# Designing a minibinder against a Cellulosimicrobium DUF3168 protein

The site on this DUF3168 domain-containing protein from a Cellulosimicrobium species posed a mixed chemical problem. Its strands and loops set nonpolar side chains among charged groups and exposed backbone, so a binder had to cover greasy surface without leaving polar groups stranded. Every structure and outcome here was computed, and none came from a binding measurement.

Target sequence: MNVDDKVLVTRVIEVLADRCGWAWRPAGPAYTEADDVGLYYGPIGTTPNRAVGVTLYAADDGMAEGALSVRRVQLRFRGAPRDPSSPDELASRAFDALAGLSRVAGFAVVTPGPRGAPMGVDGNHRSARADSYQIIIDLPED

Starting binder, 65 residues: NPDYKKMVKEILKALRRAVKERGDPDDMKEFDKMYKKIKELYKSGKLNKRKASKMLRDFLRKLRQ

Here is the predicted structure of the unmutated complex.
Amino acid sequence: MNVDDKVLVTRVIEVLADRCGWAWRPAGPAYTEADDVGLYYGPIGTTPNRAVGVTLYAADDGMAEGALSVRRVQLRFRGAPRDPSSPDELASRAFDALAGLSRVAGFAVVTPGPRGAPMGVDGNHRSARADSYQIIIDLPED
Amino acid sequence: NPDYKKMVKEILKALRRAVKERGDPDDMKEFDKMYKKIKELYKSGKLNKRKASKMLRDFLRKLRQ
């Protein structure tokens, strides 16, 4: 009985899409500038300006033969051009959606890790920030 | 498995933060009961991977949406 890492990351994205109202279109069509905020599995694409990427960066399956496990995900927030506060706004909405969440999308509980890592400014003057979350998984025994 | 104690500590820290974020005092009381019991077993040398896993999973299953 093991956690599927692709499914886990996708479920985080789906919770964010549902609770924050952000676009998630893994099968298309591609995002355009008409999309307010676009969600990405892993690396953020060029469009739209405001975007959130979700990446798994650590896993620990050391208890109950993998049924009780910890996963760590990083959310990367890219903000609007020339607005250094924009990533913080996105991060606050994600925090409200995720922190303390339990018994949703197969998560036993979600808790914030380190938050607010500055990720620089790109060639289009869009600031970025990264926040970490820990996800505890308790897989069913049935 | 010597690494299970590290994972137990990490899970307890995460659960304490999560219970604080949820803001339900009954959840905090249940967390404190479990935490005390785990500490007592650890101090008396009676904690093992199986007991720790059971107590953590029992607590997790009590948490509601």

Each mutant was compared with the baseline, the best design up to that point. All replacements were in the binder, and target residues are labelled as such.

## 1. Lys49 to Arg and Leu63 to Ala

With Lys49 changed to Arg and Leu63 to Ala, predicted affinity fell. In helix 3, Lys49 had hydrogen-bonded to the backbone of target Gly62 and rested against target Met63, while Leu63, in the terminal loop, had only grazed target Ser102 and Arg103. Neither new side chain could be placed reliably, leaving the cause unclear.

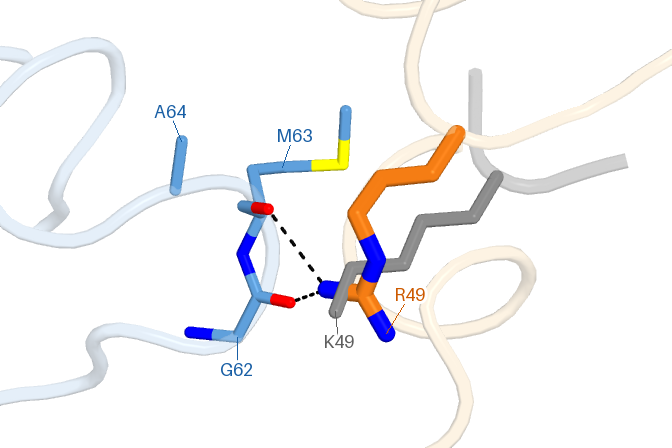
Lys49 to Arg near target Gly62, Met63 and Ala64, with the old side chain gray, the new one orange and target residues blue. In every panel, a dashed line is a polar contact in that particular model; only those that persist from model to model count as bonds in the text.

## 2. Val8 to Phe and Arg57 to Phe

Changing both Val8 and Arg57 to Phe made predicted affinity fall sharply. Val8 in helix 1 had touched target Met63. Arg57 in helix 3 had formed a salt bridge with target Asp138 and a hydrogen bond to the backbone of target Leu139. A phenyl ring could supply neither bond, but the modelled pose was uncertain and the blame could not be divided.

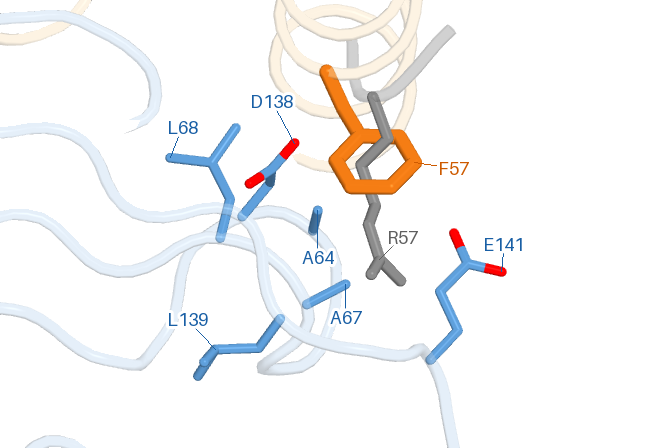
Arg57 to Phe near target Leu68, Asp138, Leu139 and Glu141.

## 3. Met7 to Phe and Ile11 to Met

Two helix 1 replacements, Met7 to Phe and Ile11 to Met, raised predicted affinity and gave a new baseline. Phe7 kept the contacts with target Asp60, Gly62, Met63 and Ser69 and also reached target Leu68 and Val70. Position 11 stayed on target Leu68 and traded target Val70 for Ile136. Elsewhere, binder Glu10 lost both its salt bridge to target Arg72 and an unfavorable approach to target Asp60. Broader nonpolar coverage probably helped, though neither replacement was tested alone.

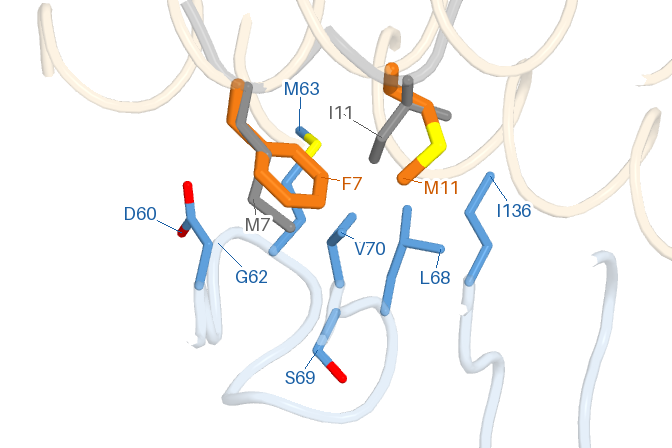
Met7 to Phe and Ile11 to Met near target Met63, Leu68, Val70 and Ile136.

## 4. Leu15 to Ile and Gln65 to Pro

This mutant paired Leu15 to Ile with Gln65 to Pro, and its predicted affinity fell. Position 15 in helix 1 still met target Ile136, while the terminal residue shifted from target Val104 to Arg103. Binder Leu60 left target Ile136 for Ala108, and Phe7 lost target Ser69, which suggested a less favorable fit beyond the replaced positions.

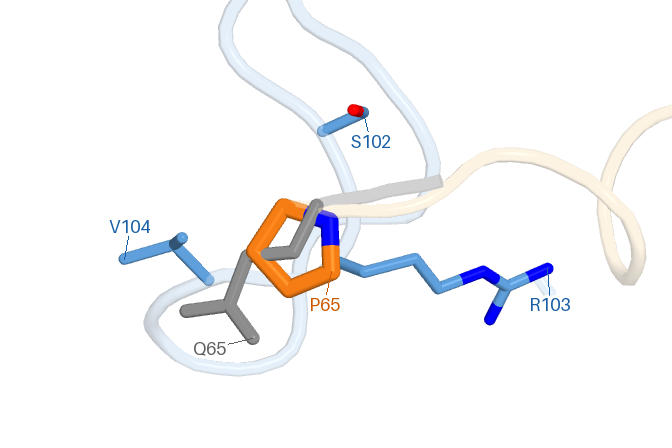
Gln65 to Pro beside target Ser102, Arg103 and Val104.

## 5. Ala14 to Ile and Arg64 to Pro

After Ala14 to Ile and Arg64 to Pro, predicted affinity rose steeply, and both were carried forward. Ala14 in helix 1 had offered only a backbone hydrogen bond with target Thr111, whereas Ile14 nestled among target Val70, Thr111, Gln134 and Ile136. Pro64 preserved the backbone hydrogen bond to target Ser102, and binder Glu10 regained its salt bridge. Filling vacant space at position 14 was a likely explanation, although proline may also have steadied the terminal loop.

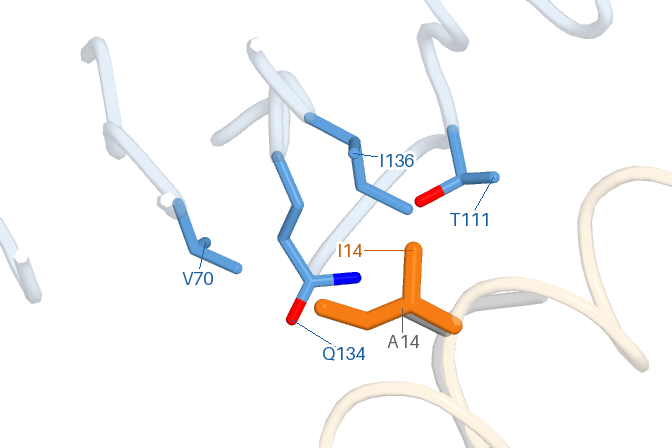
Ala14 to Ile among target Val70, Thr111, Gln134 and Ile136.

## 6. Phe7 to Leu

Phe7 to Leu alone caused a large fall in predicted affinity. Leucine retained target Gly62 and Met63 but no longer reached target Asp60, Leu68, Ser69 or Val70. Being nonpolar was apparently insufficient, since the broad ring had spanned both loop and strand residues.

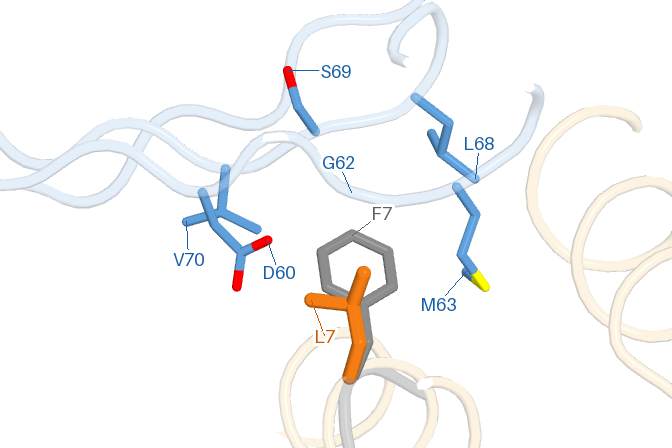
Phe7 to Leu near target Gly62, Met63, Leu68 and Val70.

## 7. Gln65 to Pro

On its own, Gln65 to Pro lowered predicted affinity. In this baseline, the glutamine lay against target Arg103 and hydrogen-bonded to its backbone. Proline kept the contact but, having no hydrogen-bond donor, lost the bond. Mutant 4 had no such bond to lose, so the rigidity of proline may also have suited this position poorly.

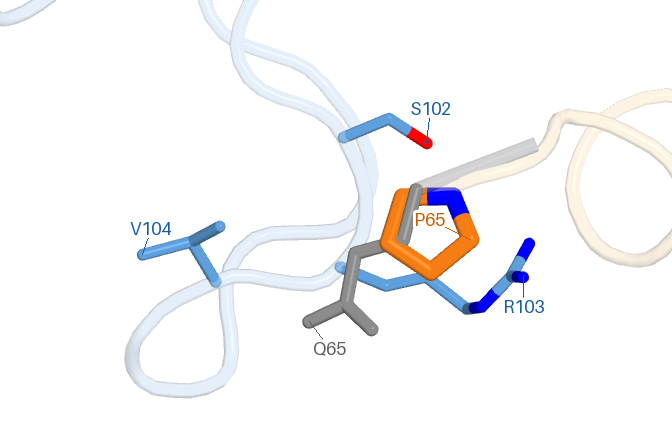
Gln65 to Pro with target Ser102, Arg103 and Val104.

## 8. Ile14 to Glu and Arg61 to Tyr

When Ile14 went to Glu and Arg61 to Tyr, predicted affinity fell heavily. Glu14 stayed with the polar target residues Thr111 and Gln134 but lost target Val70 and Ile136. In helix 3, Tyr61 touched target Arg103 and exchanged a salt bridge to target Asp138 for a hydrogen bond. A carboxylate beside nonpolar surface and the missing charge pair could each have contributed.

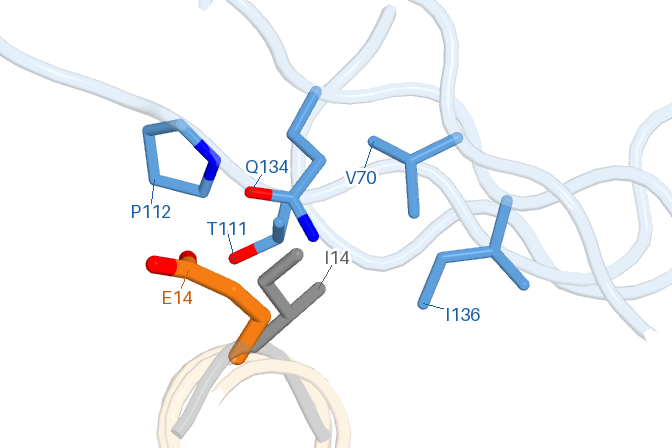
Ile14 to Glu near target Val70, Thr111, Gln134 and Ile136.

## 9. Glu21 to Ile

Glu21 to Ile produced a rise in predicted affinity and entered the baseline. This helix 1 position kept target Pro112 and moved from target Phe95 to Ala99, while binder Arg57 added close contact with target Asp138. The glutamate had no salt bridge to the target, so isoleucine plausibly met these nonpolar neighbors without the cost of stripping water from a charge.

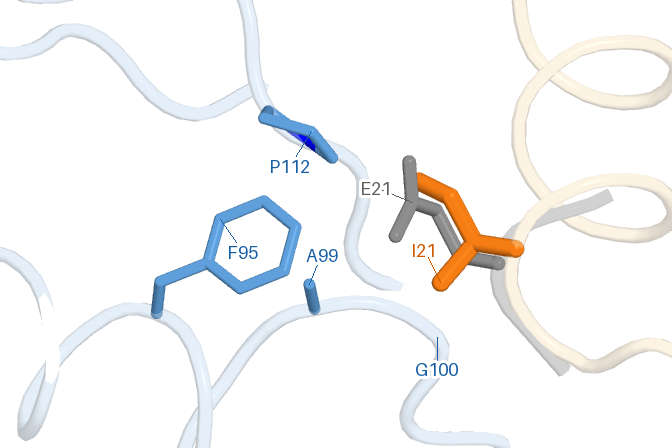
Glu21 to Ile near target Phe95, Ala99, Gly100 and Pro112.

## 10. Val8 to Ser

Changing Val8 to Ser sent predicted affinity far below the baseline. Valine had leaned on target Met63, a nonpolar contact that a small hydroxyl side chain would be expected to replace poorly. That reading remained tentative because the model gave serine no dependable position.

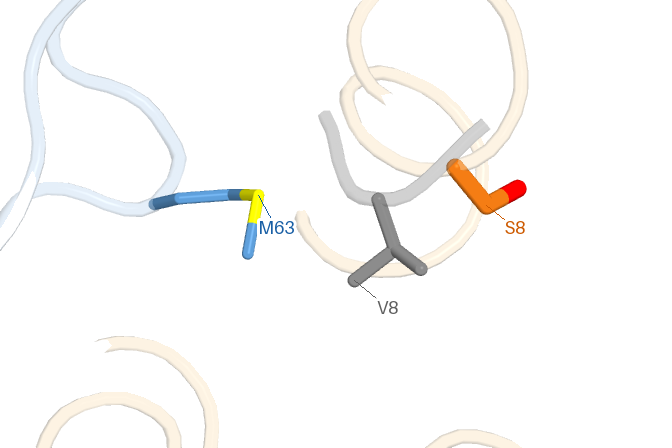
Val8 to Ser beside target Met63.

## 11. Leu63 to Val

With binder Leu63 changed to Val, predicted affinity fell sharply. Leucine had by now settled against target Ser102, with a backbone hydrogen bond to target Arg103, but valine only brushed them. Binder Arg61 also came near the like charge of target Arg103, and binder Leu15 and Leu60 lost target Val109. The shorter, beta-branched side chain may have unseated the loop.

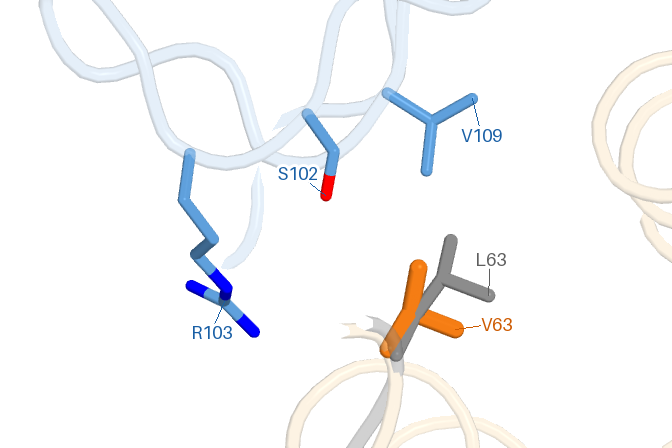
Leu63 to Val near target Ser102, Arg103 and Val109.

## 12. Glu10 to Lys and Arg57 to Ser

Glu10 to Lys together with Arg57 to Ser brought a fall in predicted affinity. Glu10 in helix 1 had paired with target Arg72; lysine paired with target Asp60 instead but sat close to that positive arginine. Ser57 hydrogen-bonded to target Asp138, giving up salt bridges to target Asp138 and Glu141 and contacts with target Leu68 and Leu139. The new charge pair apparently did not cover these costs.

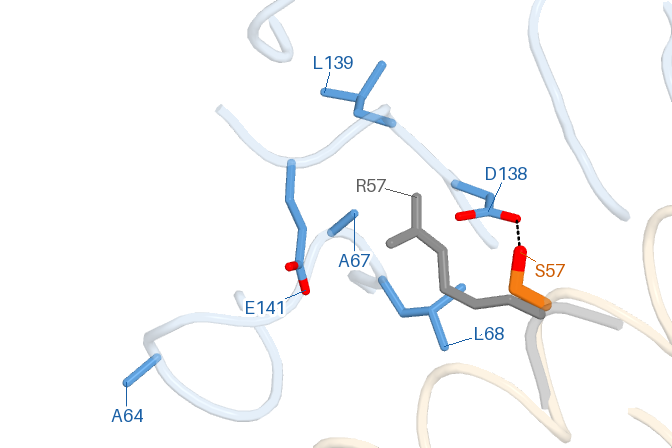
Arg57 to Ser near target Leu68, Asp138, Leu139 and Glu141.

## 13. Phe7 to Tyr

For Phe7 to Tyr, predicted affinity fell by a wide margin. Tyrosine held only target Gly62 and Met63, losing the strand contacts much as leucine had in mutant 6. Its hydroxyl may have been too bulky or too polar for the place the phenyl ring occupied.

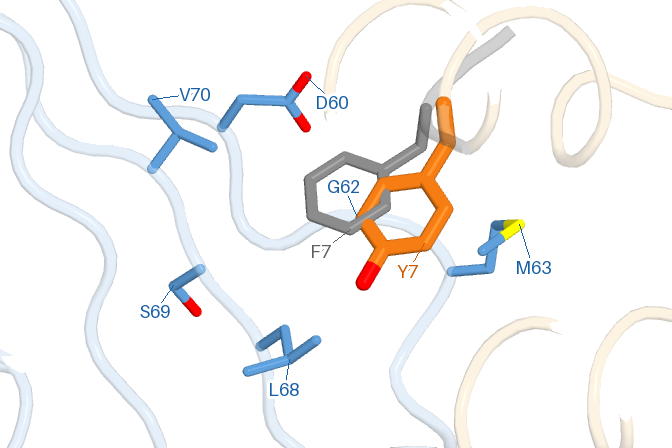
Phe7 to Tyr near target Asp60, Met63, Leu68 and Val70.

## 14. Ala18 to His and Arg22 to Tyr

The helix 1 replacements Ala18 to His and Arg22 to Tyr lowered predicted affinity. Where alanine had scarcely reached the surface, histidine met target Gly100, Val109 and Thr111. Tyr22 lay on target Ala99 and Gly100 but lacked the arginine's hydrogen bond to the Gly100 backbone. Binder Ile21 lost target Ala99 and Pro112, so the new rings may have displaced a useful neighbor.

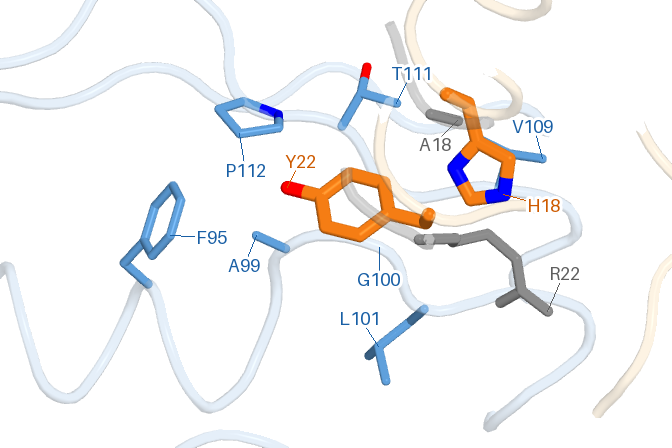
Ala18 to His and Arg22 to Tyr near target Ala99, Gly100, Val109 and Thr111.

## 15. Phe7 to Leu

Phe7 to Leu, now on the baseline containing Ile21, again made predicted affinity fall steeply. This time leucine reached target Asp60 and Val70 as well as Gly62 and Met63, but it still missed target Leu68 and Ser69. Every replacement of Phe7 lost those residues, suggesting that the ring's full reach mattered.

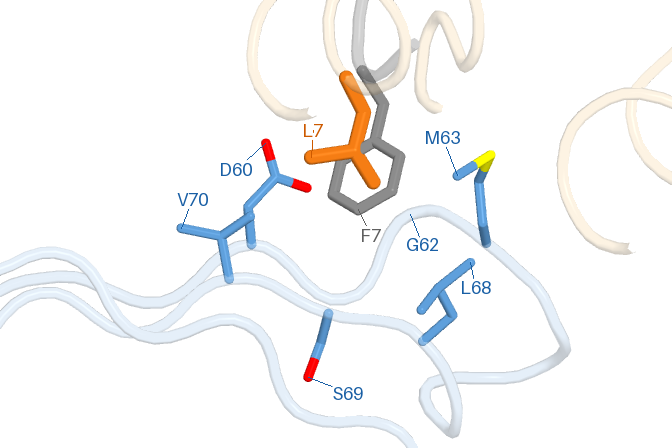
Phe7 to Leu with target Asp60, Gly62, Met63, Leu68, Ser69 and Val70.

## 16. Met11 to Val and Leu60 to Lys

Combining Met11 to Val with Leu60 to Lys gave a large fall in predicted affinity. Methionine had covered target Leu68 and Ile136, whereas valine hardly reached the target. In helix 3, Lys60 lost target Val109, Ile136 and the backbone hydrogen bond to target Arg103. It paired with target Asp138, but binder Arg57 lost its own bridge there. The mutant seemed to sacrifice nonpolar packing merely to swap one charge pair for another.

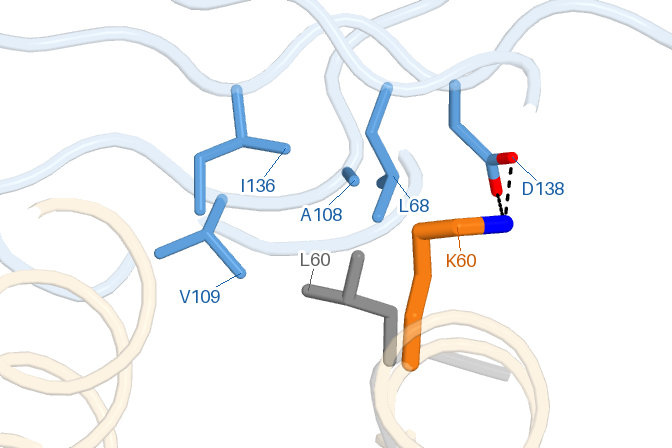
Leu60 to Lys near target Leu68, Ala108, Val109, Ile136 and Asp138.

## What this target wants from a binder

Mutant 9 was the best design overall, with predicted affinity far above that of the start. It carried Met7 to Phe, Ile11 to Met, Ala14 to Ile, Glu21 to Ile and Arg64 to Pro.

Final sequence: NPDYKKFVKEMLKILRRAVKIRGDPDDMKEFDKMYKKIKELYKSGKLNKRKASKMLRDFLRKLPQ

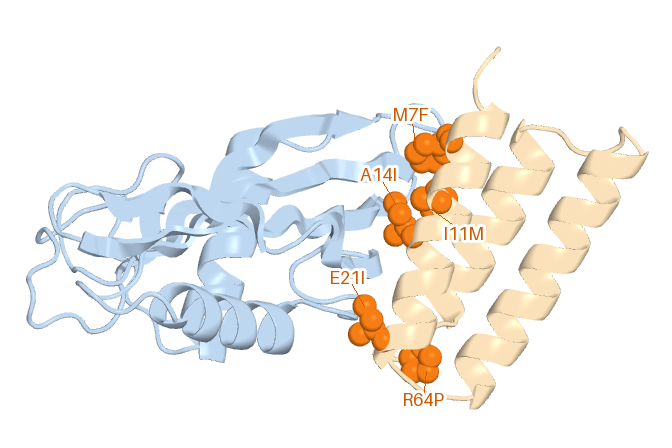
The final complex, with the target pale blue, the binder pale orange and side chains that differ from the start as orange spheres.

The predictions favored a nonpolar face on helix 1: Phe7 spanning target Met63, Leu68 and Val70, Val8 beside target Met63, binder Met11, Ile14 and Leu15 around target Ile136, and Ile21 against target Ala99 and Pro112. The evidence was most direct at positions 7, 8 and 21, which were varied singly.

Around that face, the favored design paired Glu10 with target Arg72, Arg22 with the backbone of target Gly100, Arg57 with target Asp138 and Glu141, and Arg61 with target Asp138. Leu60 covered target Val109 and Ile136, while Leu63, Pro64 and Gln65 hydrogen-bonded along target Ser102 and Arg103.

The predictions disfavored Leu or Tyr at position 7, Ser at 8, Val at 63 and Pro at 65. Paired replacements argued, less directly, against charges at 14 or 60, a short side chain at 11, rings at 18 and 22, and the removal of Arg57.